# Side-chain changes in a minibinder against archease

The starting design is a helical minibinder of 88 residues that lays its second helix across the target, the protein archease, with its fourth helix making a smaller contact alongside. All structures here are computed, and each outcome is a predicted shift in binding rather than a measurement.

Target sequence: MEYELLEHEADIGIRGYGDTIEEAFENGAKAMFSIMVDLKKVNSQKNVKIKCEAPDIEALFVEWLNELLTKKDIEEMSFSRFKVKIHKNDIYTLEGTGSGEKFDQKKHKAKIEVKAATYSGLKIGKKDEKIFIQCIVDV

Starting design: LAELVLNFFREFLRNRGQPRRADSYALRGFFIFRYLRRHGLLTPREQREVRRQIREVRDVFERINRGRRDPRSRRSREAIFRFFDEFL

The two are predicted to dock like this:
């Protein structure tokens, strides 16, 4: 029997489901952070505010995820819980929070770093009467 | 904080042989730079330093993306081009 190593730069698709688009955004963020840490090991000790805007809902999701990555880097935190409120006026605006604590590689059982949320695979839809939103994150 | 942005742009340059991975580093740098500018967290000198590096990133980005037609990366490339317009 022979084996081979495949050179793979594995992108990871994430999808958040919800009864509302806000819940889908929240759960999409959970999916992204679950790639990086064990969510169950991240206590919700501190809330960090997130604000972003975009001309459409799909772009807003990319903004949301990348703003969270920016905040985690600046605050040196990891997040395990998320809240989102979306308003539509001339454009879509998002006000939300990421909840977590100071990043601790051993406590949080660090896994793979997400380099960016991308526009690849970006899609909103419905499945089993749930709203979903998805994209590919680069690791 | 400027160093955080510069590190991502350096990673873009280091990974220019792998355009999709390089795109991700560029995107991350731009999202952080926009955040820092929006919140007044960079001095004028720091902004000039980052913009100088963005010009180098643009030159390399344009070279590695010449003729690139991959649909999966199109929106990412478009977003990066839009950031160049915004900051340069």
């Amino acid at each position: 029997m022979e084996y081979e190593l495949l050179e793979h730069e594995a992108d990871i698709g994430i999808r958040g489901y919800g009864d509302t688009i806000e819940e889908a955004f929240e759960n999409g963020a959970k999916a992204m952070f679950s790639i990086m840490v064990d969510l169950k090991k991240v206590n919700s000790q501190k809330n960090v505010k997130i604000k972003c805007e975009a001309p459409d809902i799909e772009a807003l999701f990319v903004e949301w995820l990348n703003e969270l990555l920016t905040k985690k880097d600046i605050e040196e935190m990891s997040f395990s819980r998320f809240k989102v409120k979306i308003h539509k006026n001339d454009i879509y605006t998002l006000e939300g929070t990421g909840s977590g604590e100071k990043f601790d590689q051993k406590k949080h059982k660090a896994k793979i770093e997400v380099k960016a949320a991308t526009y690849s695979g970006l899609k909103i839809g419905k499945k089993d009467e749930k709203i979903f939103i998805q994209c590919i994150v680069d690791v | 904080l400027a160093e955080l942005v510069l590190n991502f742009f350096r990673e873009f340059l280091r990974n220019r042989g792998q355009p999709r991975r390089a795109d991700s580093y560029a995107l991350r740098g731009f999202f952080i730079f926009r955040y820092l500018r929006r919140h007044g967290l960079l001095t004028p000198r720091e902004q000039r330093e980052v913009r100088r590096q963005i010009r180098e990133v643009r030159d390399v980005f344009e070279r590695i993306n010449r003729g690139r037609r991959d649909p999966r990366s199109r929106r990412s490339r478009e977003a990066i081009f839009r950031f160049f317009d915004e900051f340069l």

Helix 2 begins near the target's acidic Glu9, Asp11 and Asp138 and basic Lys115, then runs along a target helix from Glu63 to Ile74. Helix 4 rests on the target loop carrying Tyr119 and Ser120.

## Step 1: L4M

The binder's Leu4, in helix 1, only grazes target Asp73 and Ile74. With methionine here, predicted affinity is essentially unchanged, and the starting design stays. Met4 lies against target Asp73, but exchanging one hydrophobic side chain for another at this edge seems to matter little.

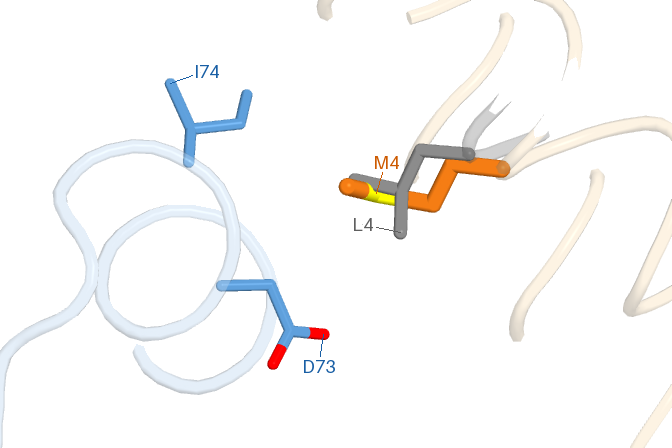
L4M beside target Asp73 and Ile74, with the old side chain gray, the new one orange and target residues blue. Dashes in these pictures mark polar contacts in a single prediction; the text counts only contacts that most of the models share.

## Step 2: R21H

Arg21, early in binder helix 2, sits close to another positive charge, target Lys115. The histidine variant scores far above the start and becomes the best design so far. His21 hydrogen-bonds to target Glu9 and Asp138. A shorter, mostly neutral side chain probably relieves the repulsion while still offering the acids a partner.

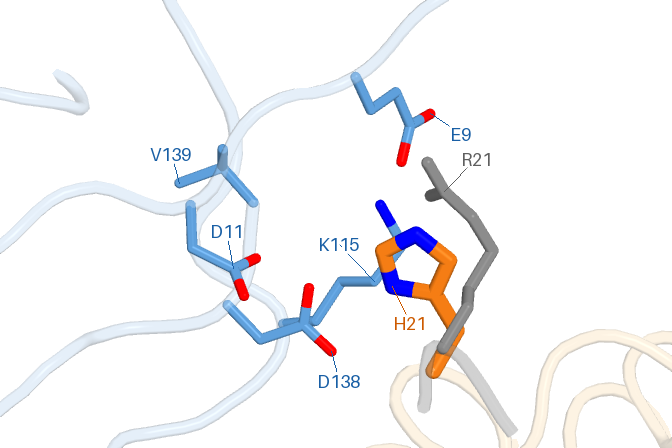
R21H among target Glu9, Asp11, Lys115 and Asp138.

## Step 3: R20M/H21R/R72E

Binder Arg20 forms a salt bridge with target Asp11, His21 bonds to target Glu9 and Asp138, and the backbone of Arg72, in helix 4, bonds to target Ser120. Together the changes are expected to hurt, and they are dropped. Met20 and Glu72 hardly reach the target. Arg21 pairs with target Asp11 and Asp138 but again lies near Lys115. That repulsion may contribute, though the three effects cannot be separated.

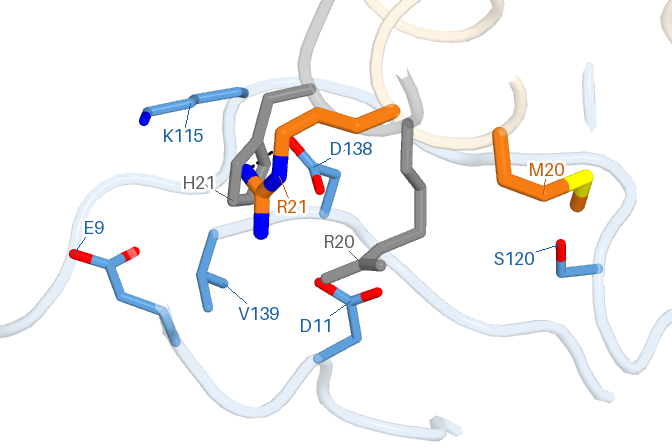
H21R and R20M with target Glu9, Asp11, Lys115, Ser120 and Asp138.

## Step 4: R16E/Y25D/V60I

Tyr25 of binder helix 2 leans on target Lys115, while Arg16 in a loop and Val60 in helix 3 have no lasting target contact. Predicted affinity is much lower, so the variant is set aside. None of the new residues holds a contact, even Asp25, which might have paired with the lysine. Lost aromatic packing is a plausible cause, but the other changes could affect the binder's own fold.

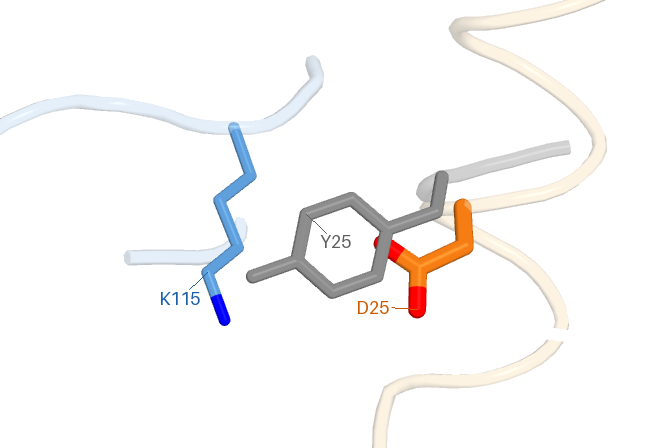
Y25D next to target Lys115.

## Step 5: R75E

In helix 4, binder Arg75 forms a salt bridge with target Asp56 and rests against Tyr119. Reversing its charge makes the design less likely to bind, by the model, and arginine stays. Glu75 keeps the tyrosine contact but loses the salt bridge, suggesting that this acidic part of the target prefers a positive partner.

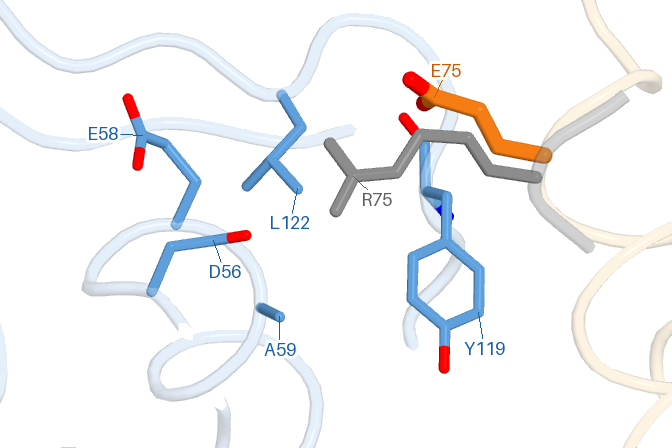
R75E near target Asp56, Glu58 and Tyr119.

## Step 6: S76D

The neighboring binder residue, Ser76, just brushes target Tyr119. Aspartate is expected to help, and S76D joins R21H in the best design so far. Asp76 fits against target Thr118 and Tyr119 and hydrogen-bonds to the Tyr119 backbone and to Ser120. Its carboxylate likely fastens helix 4 to this loop, outweighing the loss of the bond from binder His21 to target Glu9.

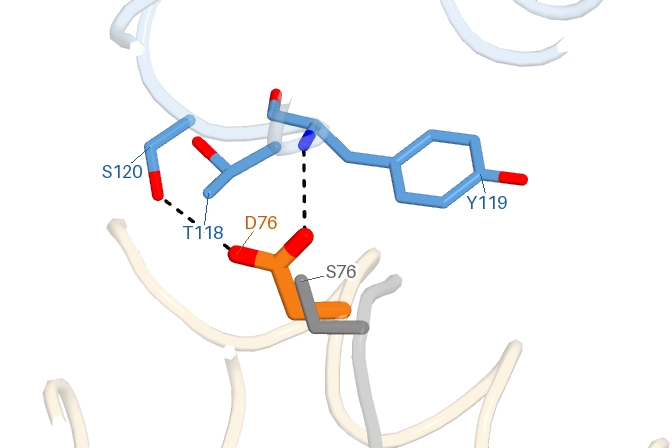
S76D at target Thr118, Tyr119 and Ser120.

## Step 7: R28F/F31N/L36W

All three changes lie in binder helix 2. Arg28 touches target Leu69, Lys115 and Ala116, pairs with Asp73 and bonds to the Lys115 backbone. Phe31 covers target Glu63 and Asn66, and Leu36 skims target Ile74. The variant scores far below the best design so far and is discarded. The model cannot place it reliably, so new contacts are unknown. Losing the arginine's polar network is one possible cause, which this step does not isolate.

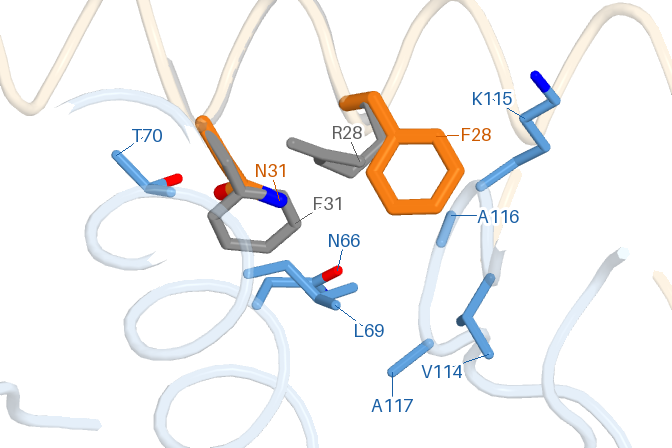
R28F and F31N, with the variant laid onto the earlier design's pose, near target Asn66, Leu69, Thr70 and Lys115.

## Step 8: S24T/F31Y/I32T

Along binder helix 2, Ser24 hydrogen-bonds to target Asp138, Phe31 lies over target Glu63 and Asn66, and Ile32 meets target Thr70. These changes are expected to hurt badly and are not kept. The new residues retain those contacts, and Tyr31 adds a hydrogen bond to target Glu63, although helix 4 loses some interactions. The contacts do not readily explain so large a drop.

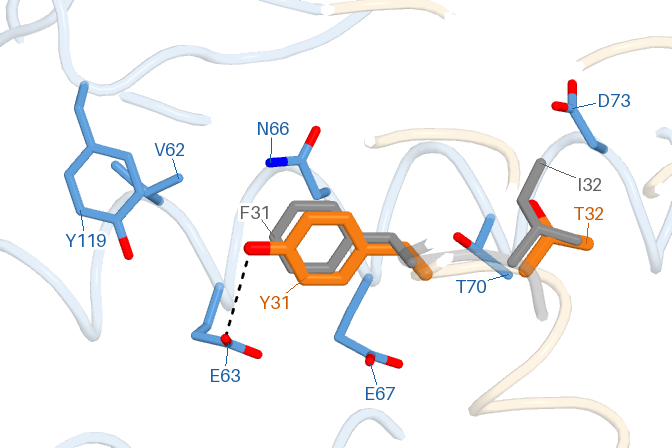
F31Y and I32T facing target Glu63, Asn66, Glu67 and Thr70.

## Step 9: Y35S/H39N/L41R

Binder Tyr35, late in helix 2, lies against target Thr70, Lys71 and Ile74 and hydrogen-bonds to the lysine. His39 in the same helix and Leu41 in the following loop make no stable target contact. Predicted affinity is higher, and all three changes enter the best design so far.

Ser35 keeps a bond to target Lys71, Asn39 lightly touches that lysine, and Arg41 forms a salt bridge with target Glu75. The new charge pair may help by extending the interface, but no change is tested alone.

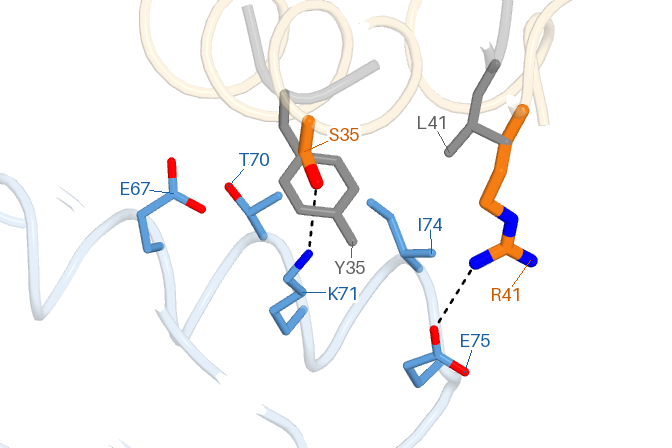
Y35S and L41R beside target Thr70, Lys71, Ile74 and Glu75.

## Step 10: I32W/R75Y/D76A

Binder Ile32 sits against target Thr70 and Ile74. In helix 4, Arg75 pairs with target Asp56 and Asp76 bonds to the backbone of target Tyr119. By the model, this variant is far less likely to bind, and it is dropped. Trp32 and Tyr75 touch more of the target, but the salt bridge and backbone bond are gone. Added bulk apparently fails to replace those polar interactions.

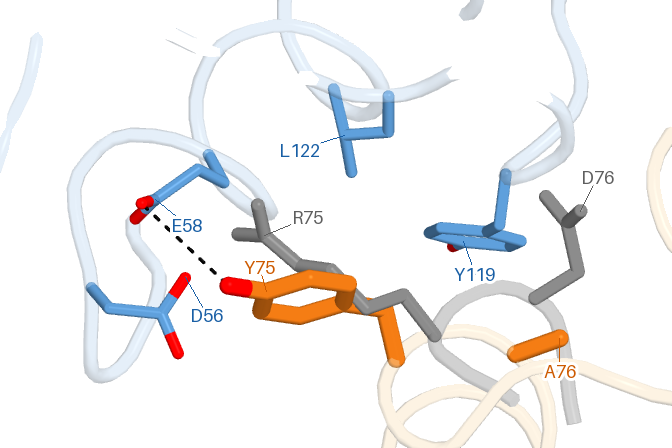
R75Y and D76A, with the old binder laid onto the new pose, near target Asp56, Glu58, Tyr119 and Leu122.

## Step 11: D76P

Binder Asp76 contacts target Thr118 and Tyr119, bonding to the latter's backbone. Proline scores far below it, so aspartate remains. Pro76 still touches target Tyr119 but cannot make that side-chain hydrogen bond. Lacking a backbone NH, it may also distort helix 4.

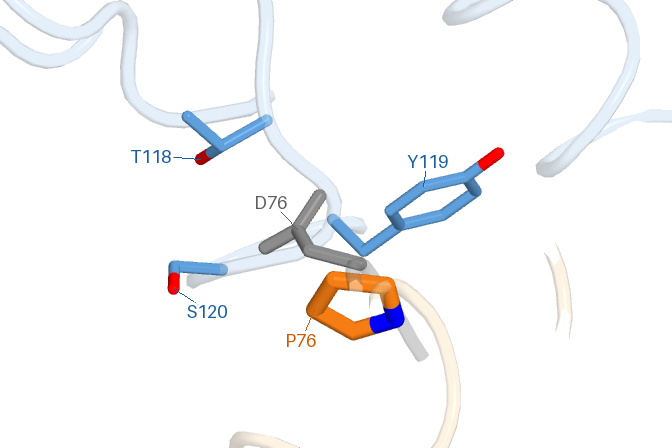
D76P at target Thr118, Tyr119 and Ser120.

## Step 12: S24Q

The binder's Ser24 nestles against target Lys115 and Asp138, hydrogen-bonding to the aspartate. With glutamine, predicted affinity is much lower, and serine is kept. Gln24 touches target Thr118 and Asp138 without the bond, and binder Arg34 and Arg41 lose salt bridges to target Glu67 and Glu75. The longer side chain may shift the whole helix.

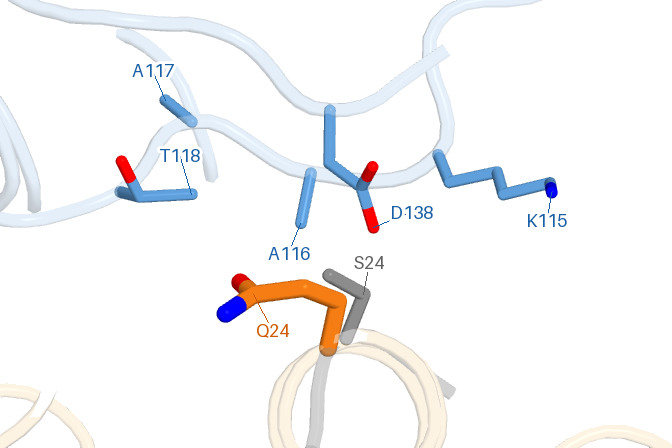
S24Q among target Lys115, Ala116, Thr118 and Asp138.

## Step 13: S24D/I32V/R38I

In binder helix 2, Ser24 bonds to target Asp138, Ile32 meets target Thr70 and Ile74, and Arg38 has no persistent target partner. The combination is expected to hurt greatly and is rejected. No dependable bound arrangement emerges. Asp24 would face the like charge of target Asp138, a likely problem, though the other changes may contribute.

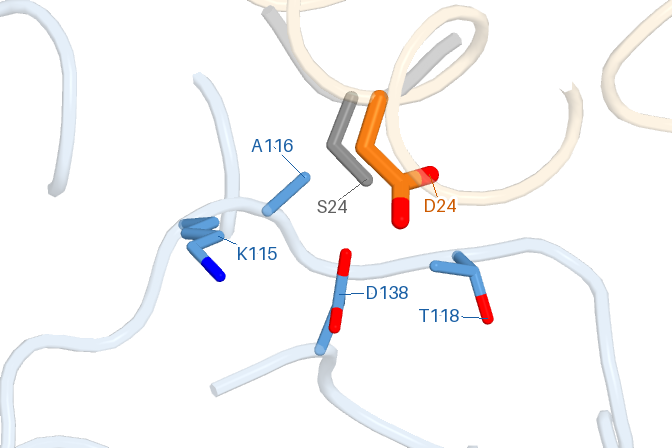
S24D near target Lys115, Ala116, Thr118 and Asp138.

## Step 14: S24Y

Tyrosine replaces binder Ser24, which sits against target Lys115 and bonds to Asp138. The result scores far below the best design so far and is not carried forward. Tyr24 contacts target Ala116, Thr118 and Asp138, but neither it nor binder His21 hydrogen-bonds to Asp138. As with glutamine, the site appears too tight for a large side chain.

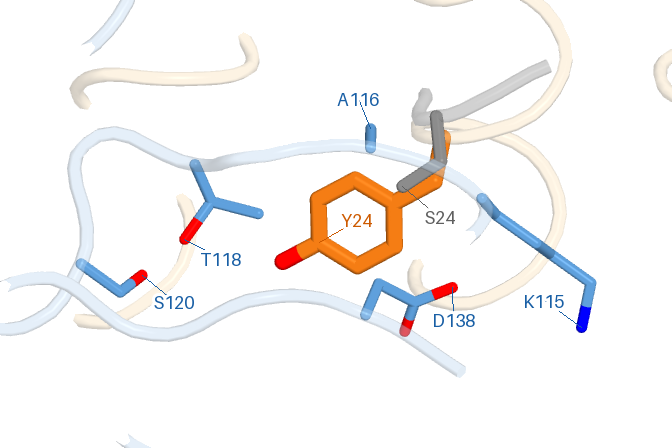
S24Y with target Lys115, Ala116, Thr118 and Asp138.

## Step 15: H21K

Binder His21 now rests on target Lys115 and hydrogen-bonds to Asp138. Lysine leaves the design much less likely to bind, by the model, so histidine stays. Lys21 gives up both interactions and lies against target Glu9. Together with the arginine variants, this suggests that a long, positive side chain is poorly suited beside target Lys115, despite the nearby acids.

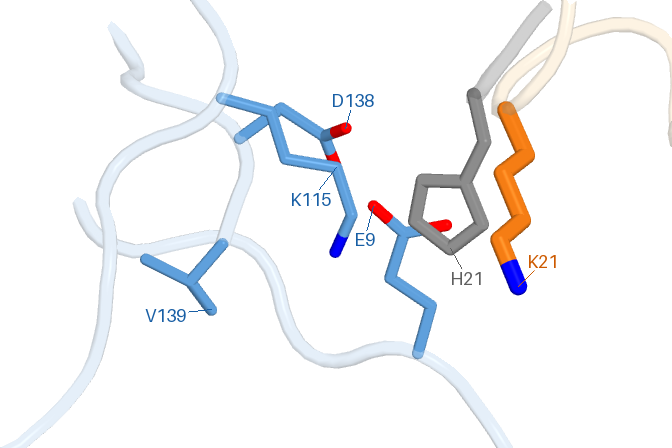
H21K near target Glu9, Lys115 and Asp138.

## Step 16: R28F

Binder Arg28 hydrogen-bonds to the backbones of target Leu69 and Lys115 and pairs with Asp73, while lying near the target's positive Lys72. Predicted affinity is far lower with phenylalanine, and the change is dropped. As in step 7, the model finds no trustworthy placement, so this change alone is enough to unsettle the predicted complex. The likely reason is that the ring can supply neither the hydrogen bonds nor the charge.

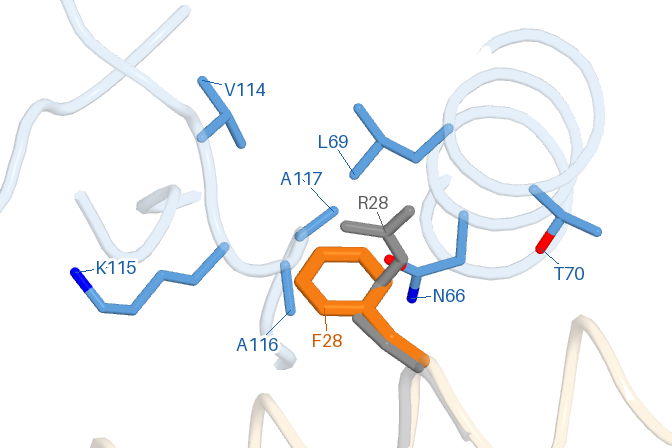
R28F, with the variant laid onto the earlier design's pose, near target Leu69, Val114, Lys115 and Ala116.

## The final design

The best design overall comes from step 9, carries R21H/Y35S/H39N/L41R/S76D and scores far above the start, with a confidently predicted interface.

Final sequence: LAELVLNFFREFLRNRGQPRHADSYALRGFFIFRSLRRNGRLTPREQREVRRQIREVRDVFERINRGRRDPRSRRDREAIFRFFDEFL

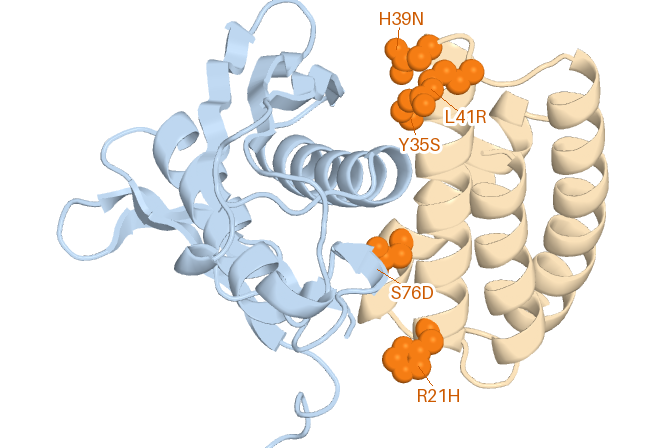
The whole final complex, with the target pale blue, the binder pale orange and side chains that differ from the start as orange spheres.

## What this target wants from a binder

The predictions favor well-fitted polar contacts along binder helix 2: an arginine at 28 reaching the target backbone and Asp73, a small serine at 24 bonding to target Asp138, and a histidine at 21 beside target Lys115. Binder Arg20, Tyr25, Phe31 and Ile32 appear to support this core, and Arg41 extends it to target Glu75, though these positions are changed only in combinations. On helix 4, the model prefers arginine at 75, facing target Asp56, and aspartate at 76, bonding to the backbone of target Tyr119.

The predictions disfavor long positive side chains at 21, bulky ones at 24, phenylalanine at 28, a negative charge at 75 and proline at 76. In these designs, keeping the central hydrogen bonds and charge pairs appears to count for more than covering extra surface.